Q: An arginine stands out on this target, pairing its charge with a binder aspartate while aromatic rings lie against its side chain. The target is the beta subunit of indolepyruvate ferredoxin oxidoreductase from Thermoplasma, and the binder is an 88-residue minibinder.

Target sequence: MESLNLLIAGVGGQGIITMGKMLATAADLAGVKVIVSETHGLSQRGGSVAVHVRMGNVYAPLIERGKADYIIGLEASEAVRNLSYAGPNTKFIINKNLIKPVLPKVMPATLDEVFEALKDYQVYHIDAETIAAESGNRKGSNAVLLGYMYSINAFRTLKISVNNFLQAMVSESNKACFRAGIGVNRLTDLTNSH

Starting binder: MTKKEIFEEGKKELLKMISGEEQEKFLKDMENFKEFLKEESEKSNPPISEDDLVAFQMYFMYQYFKEKFDNPEIKKLAKRYFKIFQNA

Folding the sequences together gives this model.
């Protein structure tokens, strides 16, 4: 059984911890070992949160430097703040959402700056906020992202099924967001522009 | 009306609003998506339910017509069937 290292980066209140819990539940339902660990950033922006989700043949709670398979930015700039976990084959999944820094003297990033910083990596991007709202759950951007990740085969090396994810999502509104996320990648003009 | 009936009626009405070439492309893209879902269902125990398969297809169709056609009447019709589907 292979291993999969996912780093979920954002700010408090974005459902980052909930996204990690949905992944852990889906992995448990599939009989896949999973370790989930939360860290809080020391950045001057304030409110930075990272969740390490390690699945499969894994033994330690935190991803080693350079060993992330995916870095998922629920807040786009937070993915860049976690570049130390990126190696040459790391793939980025960027929700096109920027949240104003908590501390008043910290300058906000722009999406152009985020994509420039990631120019040498394979980057997927999505407006999960709009998709979640259109699917009937403004708070479901994390479920949209999980559906999107499934559709790009992020879990290919593990035997985690669509039904494992649907069962991990308690509400019908989160299931709707997951379904929407799966469909997005099949709209051929929305993939891999970077 | 069942969710399946709403989806099929929406598909029928949306197809009437686009050219034959655009119809062929949509049907091919929908068939590719259905094949993806069939493959995922075969990996799953239990298989993906019929209700979930219909829901996946409805969401795909809504996003497709909303994104691929710059016509307000198409977008309005797609949104109407999507809302009816969600409330069924």
């Amino acid at each position: 059984m292979e291993s999969l290292n996912l780093l979920i980066a954002g700010v408090g209140g974005q459902g980052i911890i909930t996204m990690g819990k949905m992944l852990a539940t889906a992995a448990d339902l599939a009989g896949v070992k999973v370790i989930v660990s939360e860290t809080h950033g020391l950045s001057q922006r304030g409110g930075s949160v990272a969740v390490h989700v390690r699945m499969g043949n894994v033994y330690a709670p935190l991803i080693e430097r350079g060993k992330a398979d995916y870095i998922i930015g629920l807040e786009a700039s937070e993915a860049v703040r976690n570049l130390s976990y990126a190696g040459p084959n790391t793939k980025f999944i960027i929700n096109k959402n920027l949240i104003k820094p908590v501390l008043p003297k910290v300058m906000p990033a722009t999406l152009d700056e985020v994509f420039e910083a990631l120019k040498d990596y394979q980057v997927y991007h999505i407006d999960a906020e709009t998709i979640a709202a259109e699917s009937g759950n403004r708070k479901g951007s994390n479920a949209v992202l999980l559906g999107y990740m499934y559709s790009i085969n992020a879990f290919r090396t593990l035997k985690i099924s669509v039904n494992n994810f649907l069962q991990a999502m308690v509400s019908e509104s989160n299931k709707a967001c997951f379904r929407a996320g799966i469909g997005v990648n099949r709209l051929t003009d929305l993939t891999n522009s970077h | 009306m069942t969710k399946k009936e709403i989806f099929e009626e929406g598909k029928k009405e949306l197809l009437k609003m686009i050219s034959g070439e655009e119809q062929e492309k949509f049907l091919k893209d929908m068939e590719n998506f259905k094949e993806f879902l069939k493959e995922e269902s075969e990996k799953s125990n239990p298989p993906i339910s019929e209700d979930d398969l219909v829901a996946f297809q409805m969401y795909f169709m809504y996003q497709y017509f909303k994104e691929k056609f710059d016509n307000p009447e198409i977008k309005k019709l797609a949104k109407r069937y999507f809302k009816i589907f969600q409330n069924a």

How do they fit together?

A: That arginine is target R179, and its partner is binder D52. The binder's second and third helices supply most of the contacts to a largely helical site. All structures and binding changes here are computed predictions, not observations. Each variant is compared with the reference, meaning the best binder so far.

Q: Would F82N hurt how this binder sticks to the target?

A: No, it likely has no real effect, so F82 stays. In the binder's fourth helix, F82 only grazes target E134 and S135. Asparagine hydrogen-bonds to the E134 backbone, but binder Q86 loses its bond to the S135 backbone, so the changes may cancel.

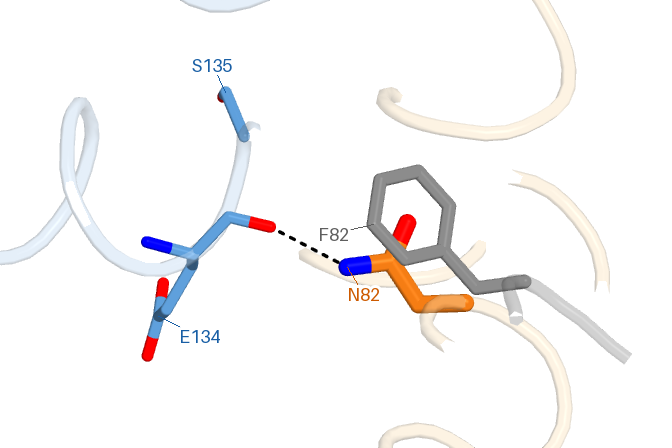
F82N beside target E134 and S135, with the old side chain gray, the new one orange and target residues blue. Each close-up shows one of several predicted models, with close polar atoms joined by dashes; only those that persist from model to model count as bonds in the text.

Q: Where does the Q63F variant land relative to the reference?

A: Far above it in the predictions, and it becomes the reference. Glutamine, in the third helix, hydrogen-bonds to the backbone of target A180. Phenylalanine instead nestles against target I131, E134, A180 and V184. This mostly nonpolar patch apparently gains more from a covering ring than from a polar bond.

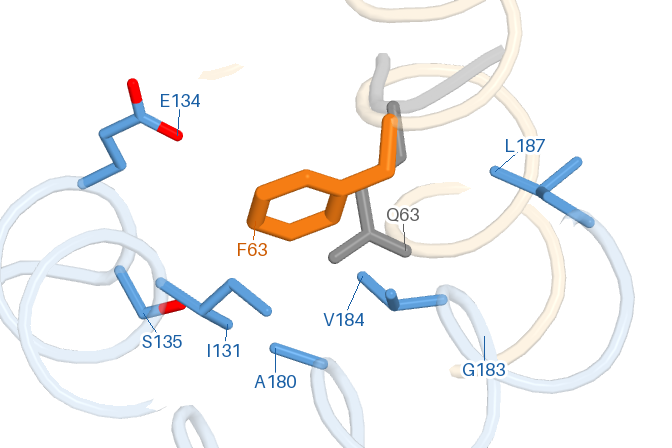
Q63F among target I131, E134, A180, V184 and their neighbours.

Q: How would you characterise the impact of G20P with N71D on the bound state?

A: The modelled bound state is essentially unaltered, and neither replacement is kept. Binder position 20, in the second helix, and position 71, in a loop, have no lasting contact with the target before or after.

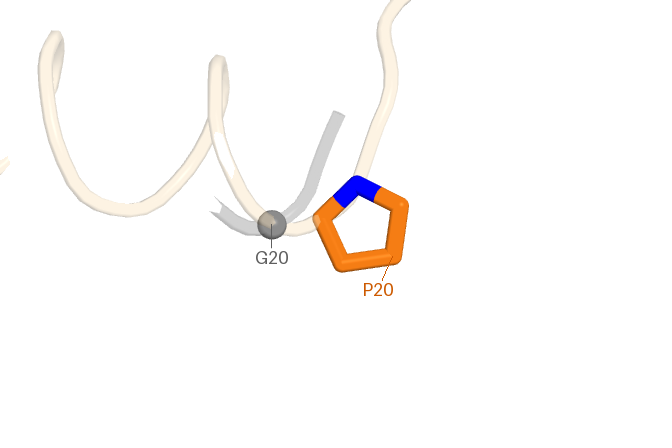
G20P, with no target residue near enough to draw.

Q: In short, what is the expected effect of Y62F on binding?

A: It is expected to enhance binding, and it is carried forward. Either ring at this third-helix position only brushes target E134. Binder E67 gains contact with target L187, but the local contacts do not explain why removing the hydroxyl helps.

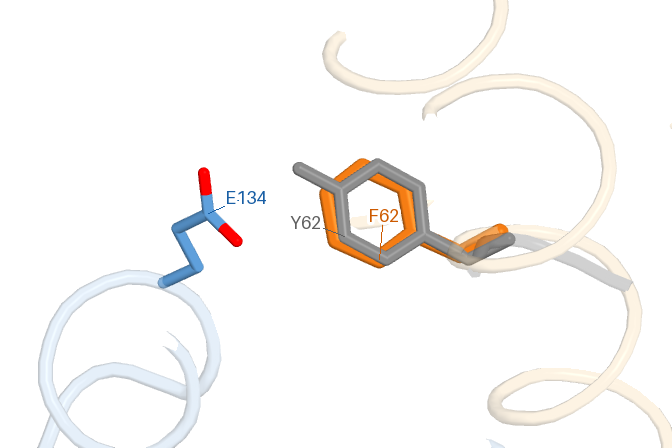
Y62F beside target E134.

Q: Would Q86L tighten or loosen the grip on the target?

A: It is predicted to loosen it greatly, so the reference stands. Glutamine, in the fourth helix, hydrogen-bonds to the backbone of target S135. Leucine's side chain cannot do that and hardly reaches S135, so in this setting the bond seems to be lost without compensation.

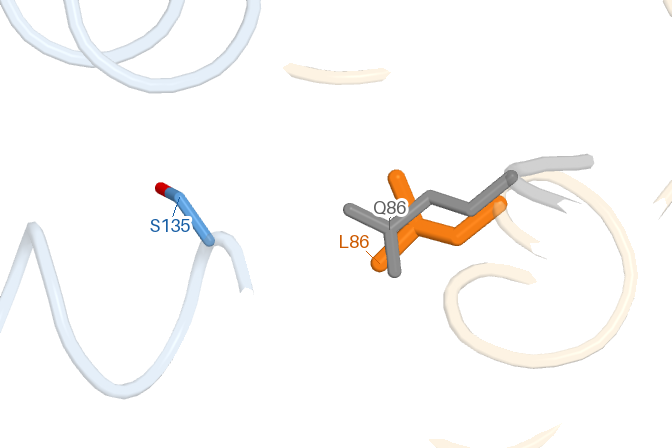
Q86L beside target S135.

Q: What happens to binding when the binder carries F36Y?

A: Binding probably stays level, and the reference is unchanged. F36, in the second helix, rests against target I182 and R186. Tyrosine keeps only the R186 contact, and binder S44 loses a hydrogen bond to target N163, with no evident cost.

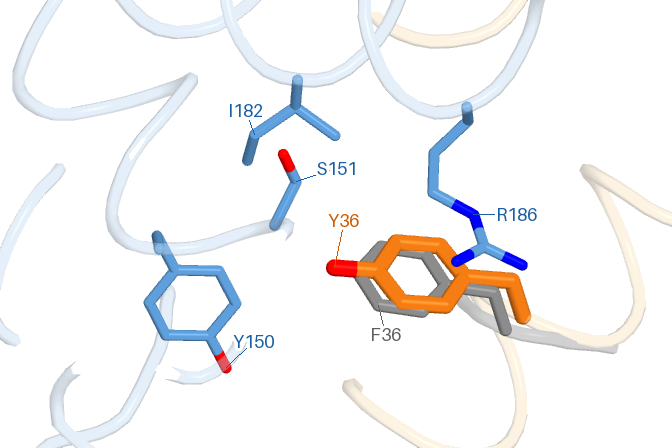
F36Y with target Y150, S151, I182 and R186.

Q: Would N32K hurt how the binder sticks?

A: No, little change is predicted, and N32 stays. Both side chains lie against target L190 from the second helix, and the added charge finds no partner.

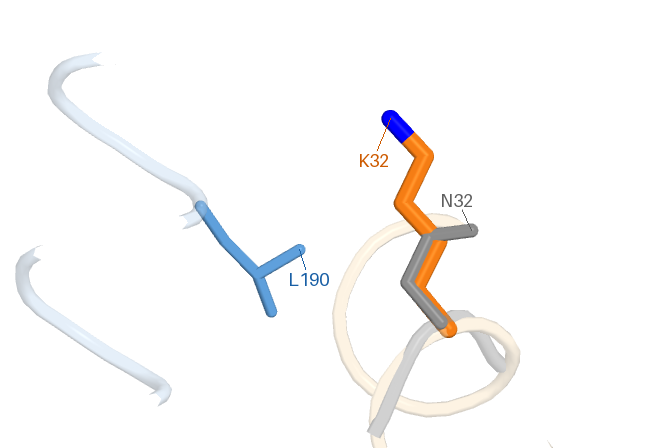
N32K beside target L190.

Q: Where does the F36I variant land relative to the reference?

A: Far below it in predicted binding, so it is dropped. Isoleucine still meets target R186 but loses I182, and the bond from binder S44 to target N163 goes too. Tyrosine has the same losses without the penalty, so they cannot be the whole explanation. A flat ring may cover the arginine better than a short, branched side chain.

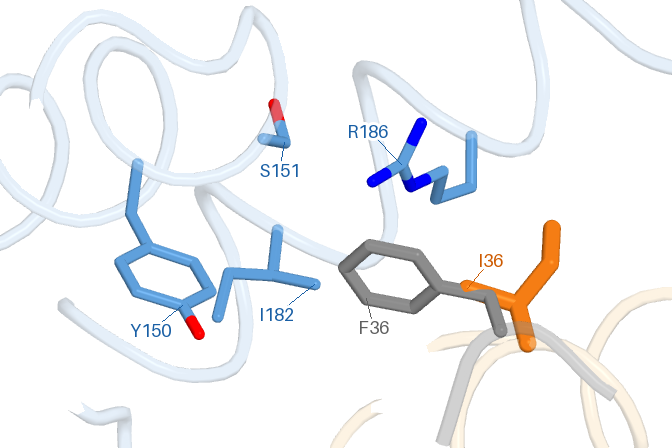
F36I with target Y150, S151, I182 and R186.

Q: How does Y59H affect the bound state?

A: The modelled bound state is destabilised, and histidine is not kept. Y59, in the third helix, lies across target A176, R179 and A180. Histidine adds a hydrogen bond to the A176 backbone but gives up A180. Binder D29 and N32 also lose target L190, and binder F56 loses target L166. A polar ring may suit this spot poorly, even with its new bond.

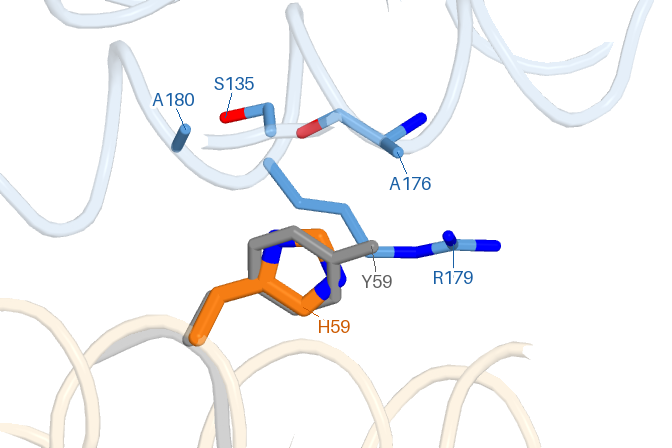
Y59H with target S135, A176, R179 and A180.

Q: Briefly, what effect is Y59A expected to have?

A: It is expected to enhance binding, and it joins the reference. Alanine gives up the ring's packing and just skims target A180, while binder F62 settles against target E134. Lost packing alone therefore cannot explain the histidine result. Perhaps a small side chain lets neighbouring rings seat better.

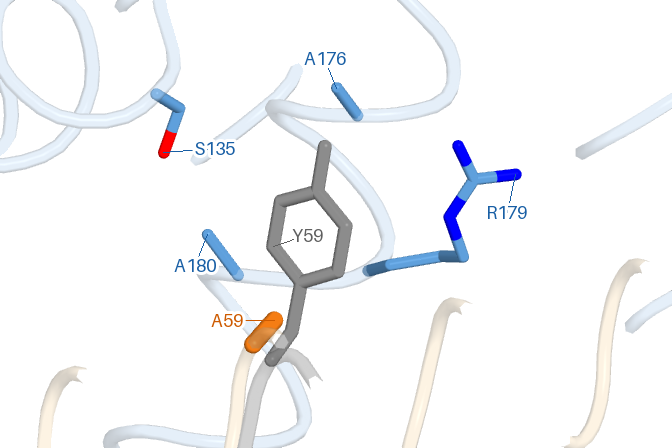
Y59A with target S135, A176, R179 and A180.

Q: Would F36Y together with Q86L tighten or loosen the grip?

A: Tighten it, by prediction, and both are carried forward. Y36 preserves the contacts with target I182 and R186. L86 trades glutamine's hydrogen bonds to the backbone of target E134 and S135 for packing against S135, and binder S44 gains a bond to target S161. Neither replacement can take the credit: singly, on the reference without A59, F36Y is neutral and Q86L much worse. The pairing or the changed background may make the difference.

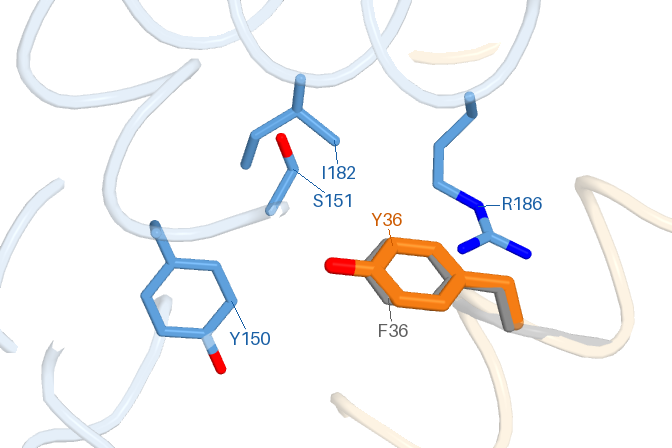
F36Y with target Y150, S151, I182 and R186.

Q: What happens to binding with E40D?

A: It probably deteriorates, so E40 stays. Both acids, in the second helix, touch and hydrogen-bond to target Y150, and aspartate also bonds to the backbone of target V162. However, binder Y36 loses target I182, and binder S44 loses its bond to target S161. The shorter side chain may make its bonds at its neighbours' expense.

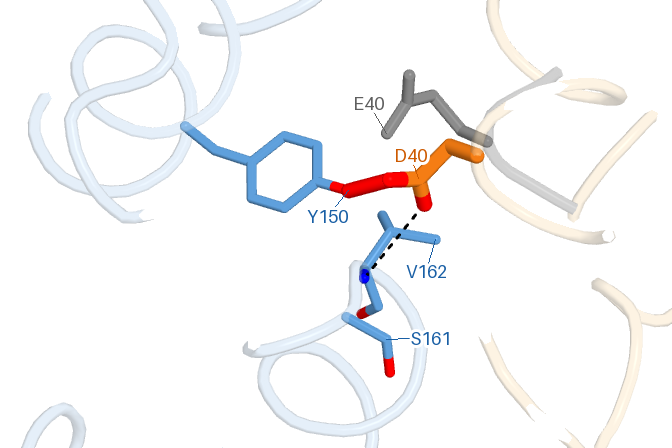
E40D with target Y150, S161 and V162.

Q: Would Y36D hurt how the binder sticks?

A: Yes, it is predicted to hurt badly, and Y36 stays. Aspartate forms a salt bridge with target R186 but forfeits the ring's packing against that residue and I182. Binder F60 also loses target L187, and binder S44 its bond to target S161. Charge pairing seems a poor substitute for an aromatic face here.

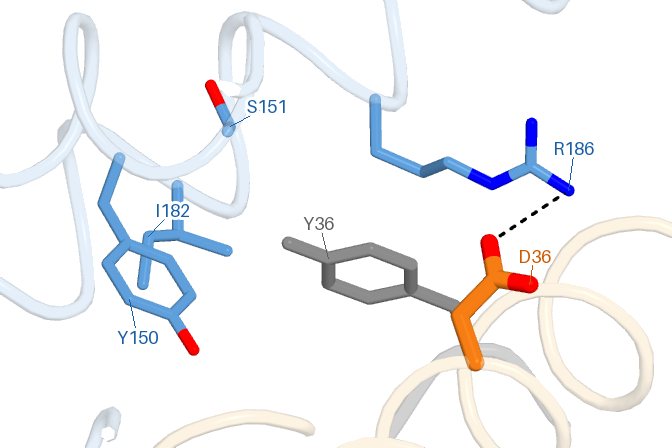
Y36D with target Y150, S151, I182 and R186.

Q: Where does the F56R variant land relative to the reference?

A: Far below it in the predictions, so it is dropped. F56 reaches from the third helix to target V162, R179 and I182. With arginine, the binder cannot be placed reliably, so its contacts are unknown. A positive charge plausibly clashes with both the nonpolar surface and R179.

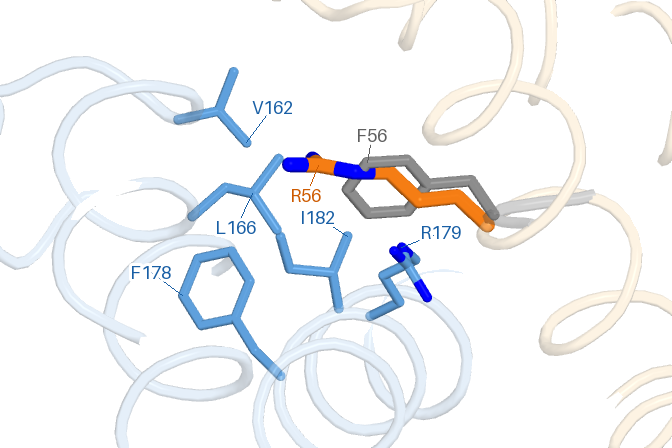
F56R laid onto the earlier design's pose, with target V162, L166, F178, R179 and I182.

Q: How would you describe the impact of E67F on the bound state?

A: It is computed to be about as stable as before, and E67 stays. Glutamate, in the third helix, leans on target L187, whereas phenylalanine only grazes target V184. A ring presumably offers little unless it has a surface to cover.

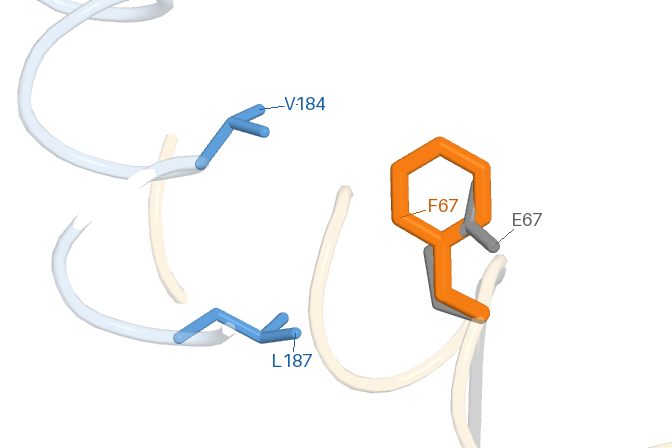
E67F beside target V184 and L187.

Q: What is the expected effect of F56E with L86S?

A: They are expected to diminish binding sharply, and neither is kept. F56 normally fits against target V162, R179 and I182, and L86 against target S135, but this variant's placement is too uncertain to assign contacts. Losing F56 is a plausible cause, given the arginine result, although serine's share cannot be separated.

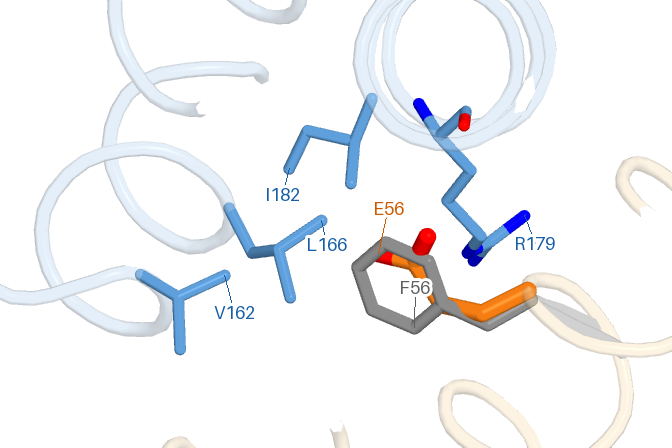
F56E laid onto the earlier design's pose, with target V162, L166, R179 and I182.

Q: Would S44Q tighten or loosen the grip?

A: Neither, by prediction, so S44 stays. This loop serine hydrogen-bonds to target S161. Glutamine touches and bonds to target S161 and N163, and also bonds to the backbone of V162 and N163. These extra bonds may merely replace ones to water.

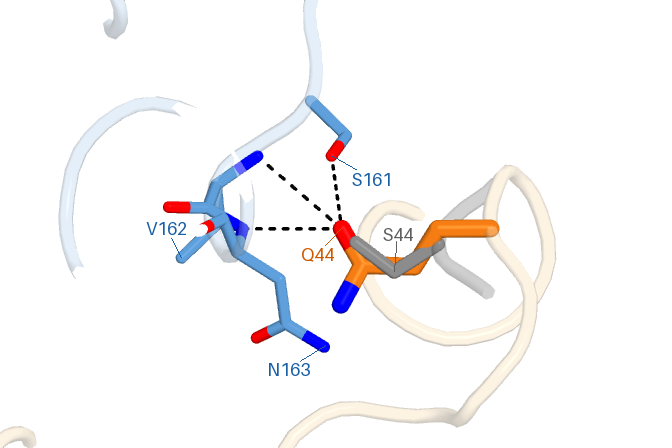
S44Q with target S161, V162 and N163.

Q: What happens to binding when the binder carries K66L?

A: It probably stays level, and K66 remains. Leucine keeps this third-helix position against target E134 but loses lysine's salt bridge. Binder K79 pairs with E134 instead, which may compensate.

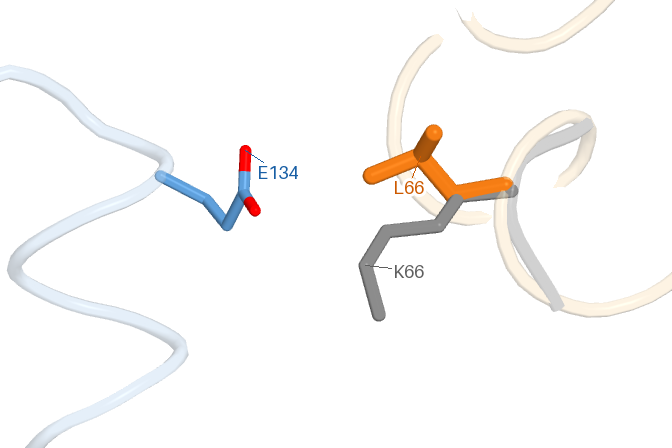
K66L beside target E134.

Q: Which design is best overall?

A: The one carrying F36Y, Y59A, Y62F, Q63F and Q86L. It is predicted to bind far better than the start, with a confidently modelled interface.

Final binder: MTKKEIFEEGKKELLKMISGEEQEKFLKDMENFKEYLKEESEKSNPPISEDDLVAFQMAFMFFYFKEKFDNPEIKKLAKRYFKIFLNA

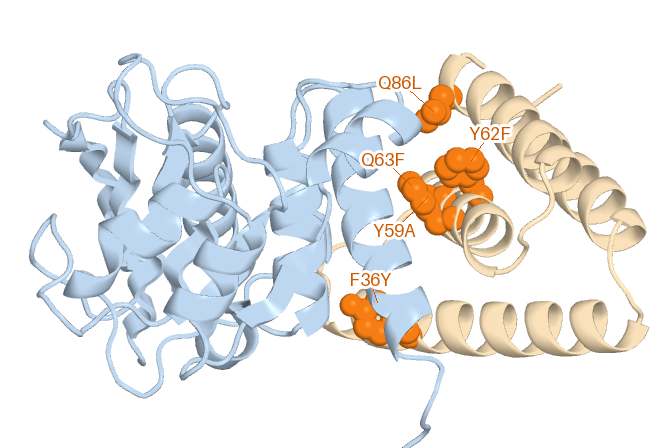
The final complex, with the target pale blue, the binder pale orange and side chains that differ from the start as orange spheres.

Q: What does this target want from a binder?

A: The predictions favor aromatic rings covering its helical surface: binder F63 against target I131, E134, A180 and V184, binder F56 against target V162, R179 and I182, and phenylalanine or tyrosine at binder position 36 against target R186. Binder F33 and F60 extend that surface, and D52 pairs with target R179, though no variant tests them.

Around this core, they favor alanine at binder position 59, phenylalanine over tyrosine at 62, and glutamate over aspartate at 40, facing target Y150. Leucine at 86 is supported only alongside Y36 and A59. Binder positions 32, 44, 66, 67 and 82 tolerate the replacements tried. The predictions argue against putting a charge at 56, removing the ring at 36, or giving up well-seated packing just to add a hydrogen bond or salt bridge.